The starting design is a 65-residue minibinder that lays two helices against its target, an Rrf2 family transcriptional regulator from Pseudomonadota.

Target sequence: MRLTTRTNLAMRTLMFCAVNPGRIVRKHEVAEACAASENHLAQVIHLLAQKGFLRTIRGRSGGLMLGRSPEQITVGQVFRDFESVLPFTECFAEGENTCPLVAACRLKCVISDALIAFYAELDRVTLADLVTGNGDLQTLLRVA

Starting design: GYSQQELENMLWDKLEALLREYGKSQEEIDRYVMIAEDYLDAGNEFESEEDVDRYLEEFRRKYLQ

The two are predicted to dock like this:
Amino acid sequence: MRLTTRTNLAMRTLMFCAVNPGRIVRKHEVAEACAASENHLAQVIHLLAQKGFLRTIRGRSGGLMLGRSPEQITVGQVFRDFESVLPFTECFAEGENTCPLVAACRLKCVISDALIAFYAELDRVTLADLVTGNGDLQTLLRVA
Amino acid sequence: GYSQQELENMLWDKLEALLREYGKSQEEIDRYVMIAEDYLDAGNEFESEEDVDRYLEEFRRKYLQ
Repeated sequence: MRLTTRTNLAMRTLMFCAVNPGRIVRKHEVAEACAASENHLAQVIHLLAQKGFLRTIRGRSGGLMLGRSPEQITVGQVFRDFESVLPFTECFAEGENTCPLVAACRLKCVISDALIAFYAELDRVTLADLVTGNGDLQTLLRVA
Repeated sequence: GYSQQELENMLWDKLEALLREYGKSQEEIDRYVMIAEDYLDAGNEFESEEDVDRYLEEFRRKYLQ
């Protein structure tokens, strides 16, 4: 399994917001801190807001803030919402499985168990766990 | 030379401009950006700004009218 570019940027955005609690952050601040294109970040922010991980605030004084507390966001929740849109393999694709071995394929079961274990491990980690007591991260991302 | 991250950021900015030139809605832009993300997630890299421009010309021919 490979962490997609979109999911990676989503996690970095959430961590940025988490180390700046109680403050509305600006898109350009996140883009600068993450060395990311503001245009690409805008797409990721849209998805994060749609899923309830962020709130977006309109206007000149607007920006981003977490939509849930950092203790209520697990890494597994974010990964499921961003990675589950695409099937892992053709075998998991709903309705259009063209694999000739599908009826007897043990590989699908093995991969399914591995994916369950992968997300179970990520469910043990909150956004708060990633940022709390992480002084180097807080220094790099905190706005003065 | 440009770093891979700088070249990828050029891709996102140039792709946004290209899609808006073709009059794509925000929802359509989201879908086209996913195509480019999939290209990078497959392990493809750019070595120069010319590579980014070549990718976008191929993108235009394949996906845009």

On the binder's first helix, Asn9, Trp12, Asp13 and Glu16 meet the target's Ala35–Ser37 loop and the helical residues Asn39 and His40. On its second helix, Gln26 and Val33 contact target Gln43, Glu37 reaches target Arg6 and His40, and Asp41 lies near the target's amino terminus. All structures and binding outcomes here are computer predictions, with each outcome reflecting a model's assessment of the interface rather than a measurement. Each variant is made from the current lead, initially the starting design, and compared with it.

## Variant 1: Glu37Ile

Binder Glu37, which forms a salt bridge with target Arg6 and a hydrogen bond with target His40, becomes isoleucine. The likely effect is that binding gets much weaker, and no reliable bound pose emerges. The starting interface may depend on those polar contacts, or a branched hydrocarbon may fit poorly beside these partners.

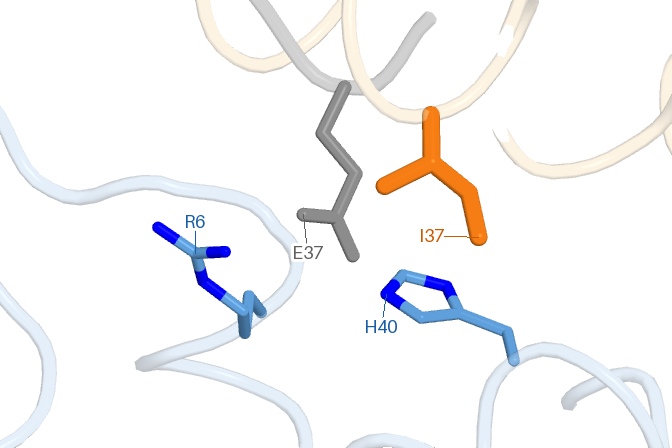
Glu37Ile beside target Arg6 and His40, with the old side chain in gray, the new one in orange and target residues in blue. The close-ups each come from a single predicted structure, whose polar contacts are dashed; the discussion ignores those that don't recur across predictions.

## Variant 2: Glu16Leu and Glu37Gln

Leucine replaces binder Glu16, which rests against target Asn39, while glutamine removes the charge that binder Glu37 presents to target Arg6. The computed binding call for the pair is a large loss. The model cannot place this binder with confidence, and the effects of the swaps cannot be separated.

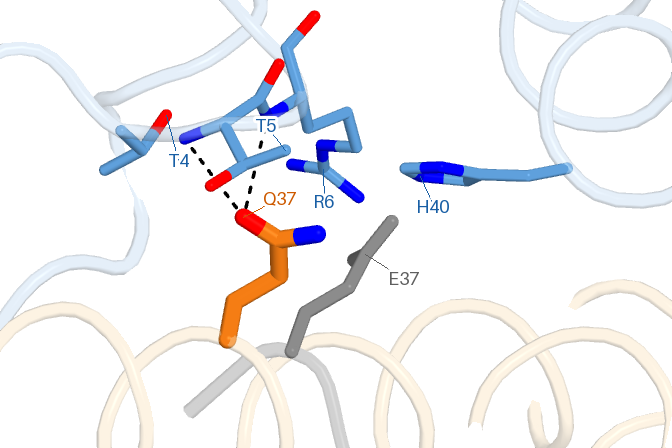
Glu37Gln with target Thr4, Thr5, Arg6 and His40.

## Variant 3: Trp12Ile

Binder Trp12 lies against target Ser37 and His40 and hydrogen-bonds to the histidine. With isoleucine in its place, the predicted outcome is a large loss of affinity. The new contacts are uncertain, but isoleucine has neither the broad face of an indole ring nor its NH donor, and either could matter here.

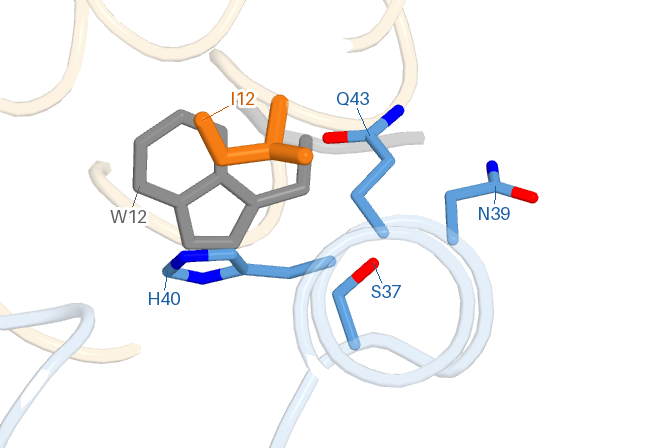
Trp12Ile with target Ser37, Asn39, His40 and Gln43.

## Variant 4: Asn9His

Binder Asn9 nestles against the target loop, hydrogen-bonding to the backbone of Ala35 and Ser37. With histidine here, the modelled binding outlook is negative, and there is no dependable pose. Backbone partners demand precise geometry, which a small amide probably satisfies more easily than a ring.

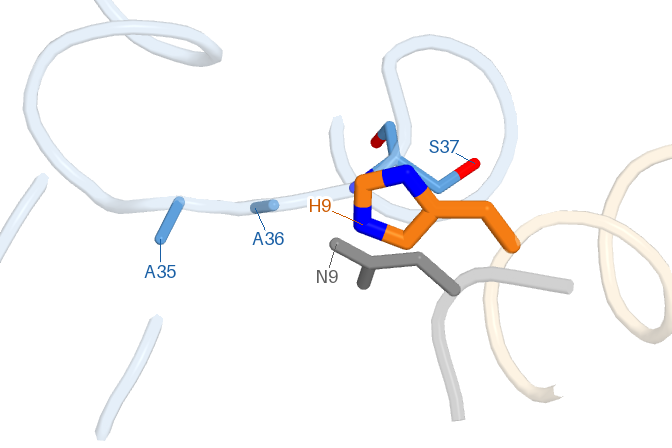
Asn9His beside target Ala35, Ala36 and Ser37.

## Variant 5: Asp41Val

Valine replaces binder Asp41, which touches target Thr4, hydrogen-bonds to the backbone and side chain of target Thr5, and bonds through its own backbone to target Arg2. Binding is expected to become much weaker. No convincing complex results, plausibly because valine's side chain cannot accept hydrogen bonds from Thr5.

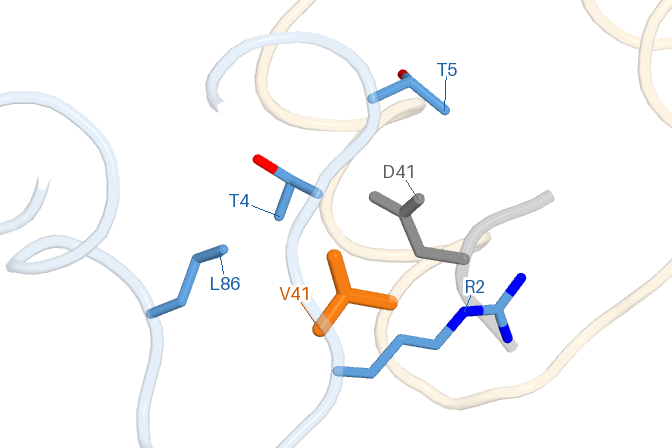
Asp41Val with target Arg2, Thr4, Thr5 and Leu86.

## Variant 6: Leu40Glu

Binder Leu40, which only grazes target Arg2 and Thr5, becomes glutamate. The model's call on binding is a large loss, with the pose left unresolved. Such faint contacts do not explain the result, although another negative charge near binder Glu37 and Asp41 could be unfavorable.

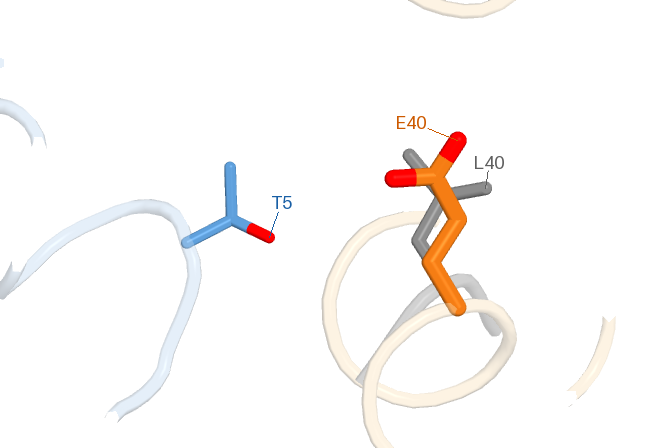
Leu40Glu near target Thr5.

## Variant 7: Leu40Ala

The same binder leucine, at the fringe of target Arg2 and Thr5, is trimmed to alanine. The prediction is a loss of affinity, again without a trustworthy pose. Alanine adds no charge, so leucine itself may contribute something, perhaps support for the binder's own structure.

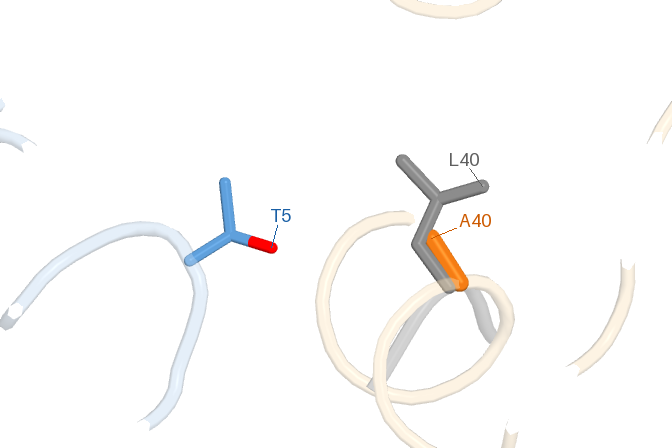
Leu40Ala near target Thr5.

## Variant 8: Gln5Lys and Asn9Asp

Lysine replaces binder Gln5, which skims target Ala35, and aspartate replaces binder Asn9, the partner of the target loop's backbone. The predicted outlook for binding is strongly negative, and the binder has no clear placement. Aspartate lacks the amide's donor group, which could matter at this loop, but the lysine may also contribute.

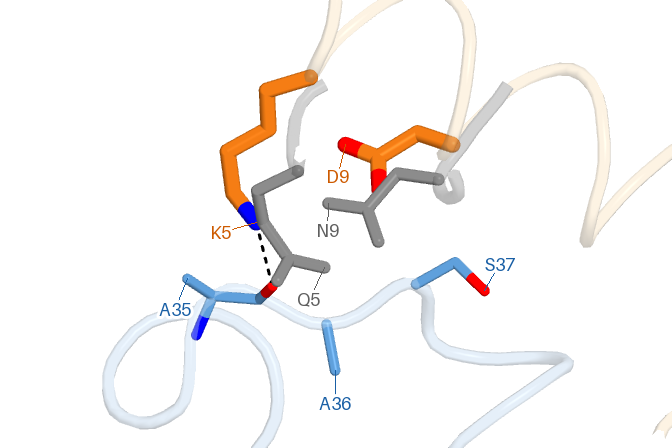
Gln5Lys and Asn9Asp with target Ala35, Ala36 and Ser37.

## Variant 9: Asp30Glu

Binder Asp30 makes only glancing contact with target Arg6, Gln43 and His46. The expected effect of lengthening it to glutamate is stronger binding. Glu30 rests against target His46 and hydrogen-bonds to it, suggesting that the extra methylene supplies the necessary reach. This variant replaces the starting design as the current lead.

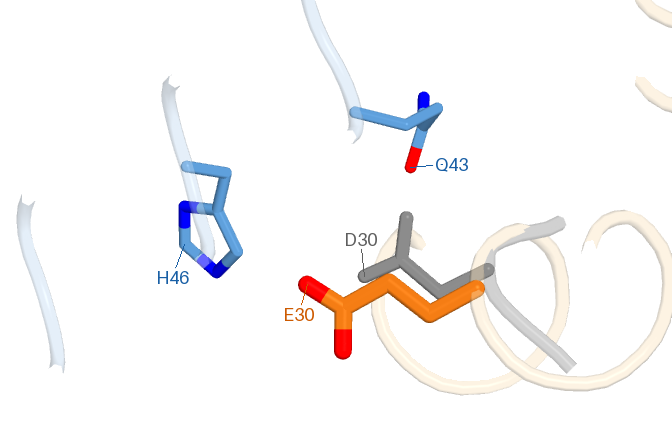
Asp30Glu with target Gln43 and His46.

## Variant 10: Trp12Leu and Asp41Glu

Leucine replaces binder Trp12 against target Ser37 and His40, and glutamate replaces binder Asp41 against target Thr4 and Thr5. The computed call is a large loss of binding, with no credible pose to inspect. Removing the indole, overextending the carboxylate, or both could be responsible.

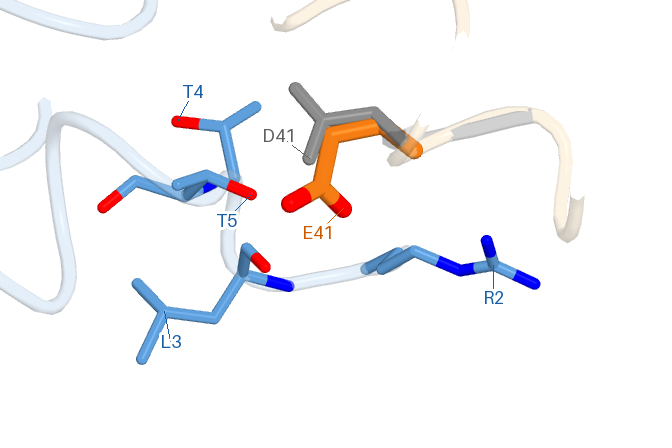
Asp41Glu, with the variant laid onto the earlier design's pose, beside target Arg2, Leu3, Thr4 and Thr5.

## Variant 11: Glu30Ile and Val33Phe

Isoleucine replaces binder Glu30, the hydrogen-bond partner of target His46. Phenylalanine replaces binder Val33, which in the current lead only brushes target His40 and Gln43. The predicted outcome is a gain of affinity.

Ile30 lies against target Gln43, His46 and Leu47, while Phe33 covers target His40 and Gln43. Nearby, binder Glu27 gains a hydrogen bond to target His46, and binder Ile29 meets target Gln43. Broader nonpolar packing appears to suit this target helix, since even polar residues offer ring faces and methylene groups to lean on. Neither swap can be credited alone, and both are carried forward in the current lead.

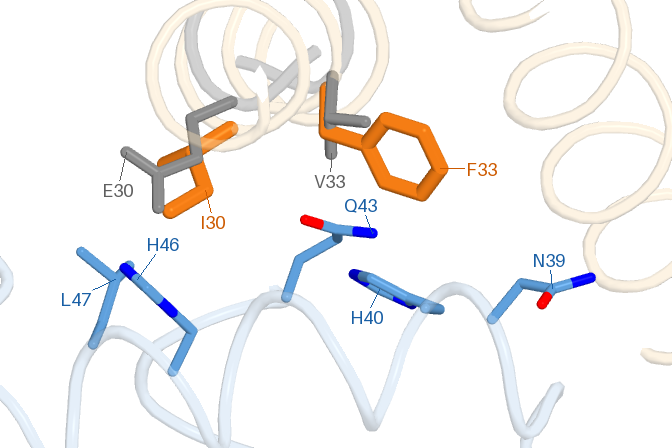
Glu30Ile and Val33Phe with target Asn39, His40, Gln43, His46 and Leu47.

## Variant 12: Phe33Asn

Binder Phe33, spanning target His40 and Gln43, becomes asparagine. The modelled binding outlook is negative. Asn33 scarcely reaches either residue, which suggests that coverage matters more at this position than the ability to form hydrogen bonds.

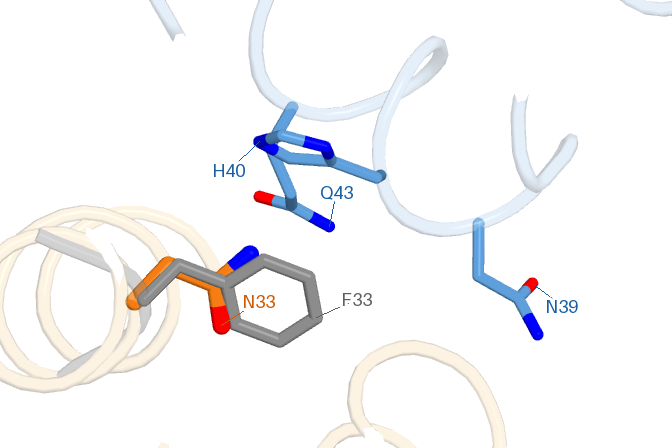
Phe33Asn with target Asn39, His40 and Gln43.

## Variant 13: Leu40Met

Methionine replaces binder Leu40, now in faint contact with target Arg2 alone. The predicted effect is that binding gets weaker. Met40 is similarly peripheral, while binder Ile29 loses its contact with target Gln43. The local contacts offer no explanation, though leucine's shape may help to position the helix.

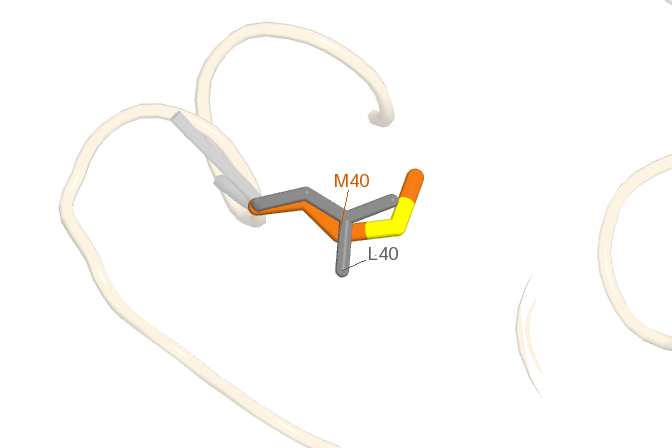
Leu40Met, with no target residue close enough to be drawn.

## Variant 14: Glu16Tyr

Binder Glu16, resting against target Asn39, becomes tyrosine. The model's binding call is a gain. Tyr16 has the same partner, so the contacts alone do not reveal why. A flat ring may cover the amide better, or removing a charge near binder Asp13 may help. Tyr16 joins Ile30 and Phe33 in the current lead.

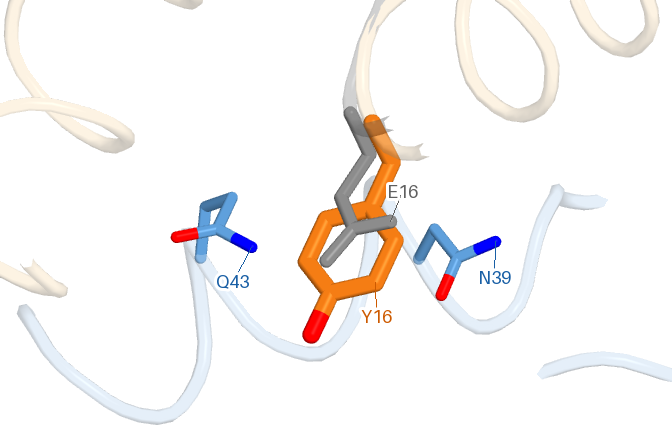
Glu16Tyr with target Asn39 and Gln43.

## Variant 15: Glu27Asp

Binder Glu27, which hydrogen-bonds to target His46 and Gln50, is shortened to aspartate. The prediction is essentially no change in affinity. Asp27 loses those bonds and keeps only light contact, so they probably add little, as often happens where water competes for polar groups. The current lead keeps Glu27.

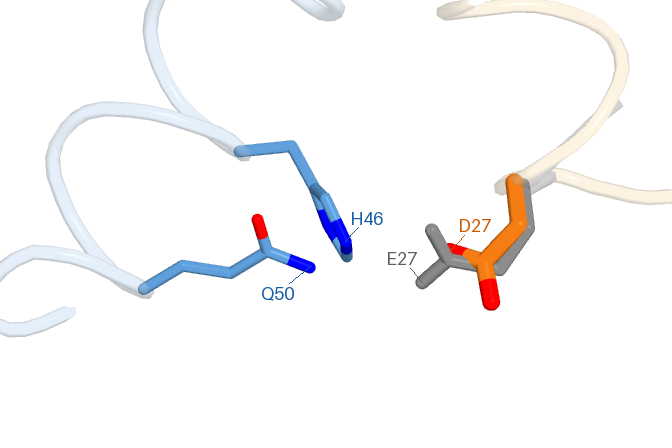
Glu27Asp with target His46 and Gln50.

## Variant 16: Glu37Gly

Glycine replaces binder Glu37, removing its salt bridge to target Arg6 and its hydrogen bond to target His40. The computed binding outlook is roughly neutral, although Gly37 makes no persistent target contact.

Those interactions therefore appear dispensable in this background. The swaps adopted since the start may compensate, or the earlier predicted losses may reflect the particular replacements, including the accompanying Glu16Leu in one case. The current lead keeps Glu37.

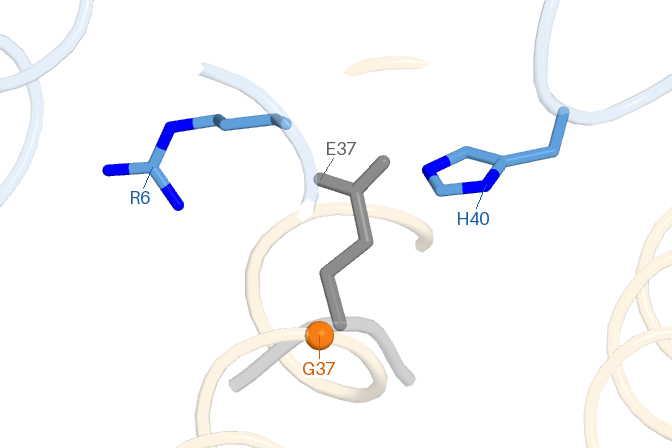
Glu37Gly with target Arg6 and His40.

## Variant 17: Phe33Leu

Leucine replaces binder Phe33 over target His40 and Gln43. Binding is expected to weaken. Leu33 still meets target Gln43 but no longer covers His40, while binder Asp41 gains a backbone hydrogen bond to target Arg2. Together with Phe33Asn, this suggests that the position needs the ring's size and shape, and that nonpolar character alone is insufficient.

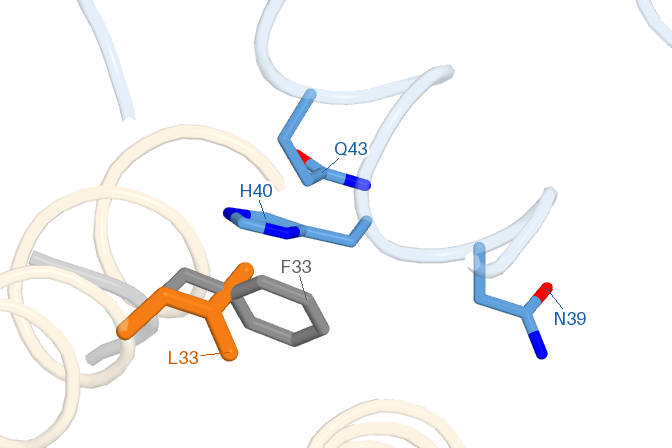
Phe33Leu with target Asn39, His40 and Gln43.

## The resulting design

The best design overall is variant 14: GYSQQELENMLWDKLYALLREYGKSQEEIIRYFMIAEDYLDAGNEFESEEDVDRYLEEFRRKYLQ

It differs from the start by Glu16Tyr, Asp30Ile and Val33Phe. Its predicted binding is far better, and its interface is modelled with confidence.

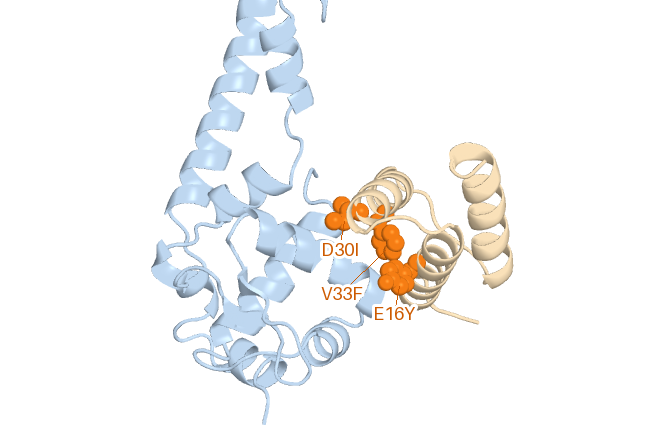
The whole final complex, with the target in pale blue, the binder in pale orange and the side chains that differ from the start as orange spheres.

The predictions favor a binder that combines closely fitted polar groups with broad packing. At the target's Ala35–Ser37 loop, they favor a small amide at binder position 9, with tryptophan at 12 reaching across to target His40. At target Thr4 and Thr5, they favor aspartate at binder position 41. Binder Asp13 and Gln26 also supply hydrogen bonds, but their importance is untested.

Along the target helix from Asn39 to Leu47, the predictions favor aromatic rings at binder positions 16 and 33. At position 30 they favor a side chain that reaches target His46, with isoleucine tested only alongside Phe33. Leucine is preferred at binder position 40 despite its slight contact, whereas the improved design tolerates aspartate at 27 or glycine at 37.

The swaps to avoid, on these predictions, are those that disturb the binder's hydrogen bonds to the target backbone, trade the rings at 12 or 33 for smaller side chains, or replace Leu40. Isoleucine at 37 is also disfavored, at least in the starting design.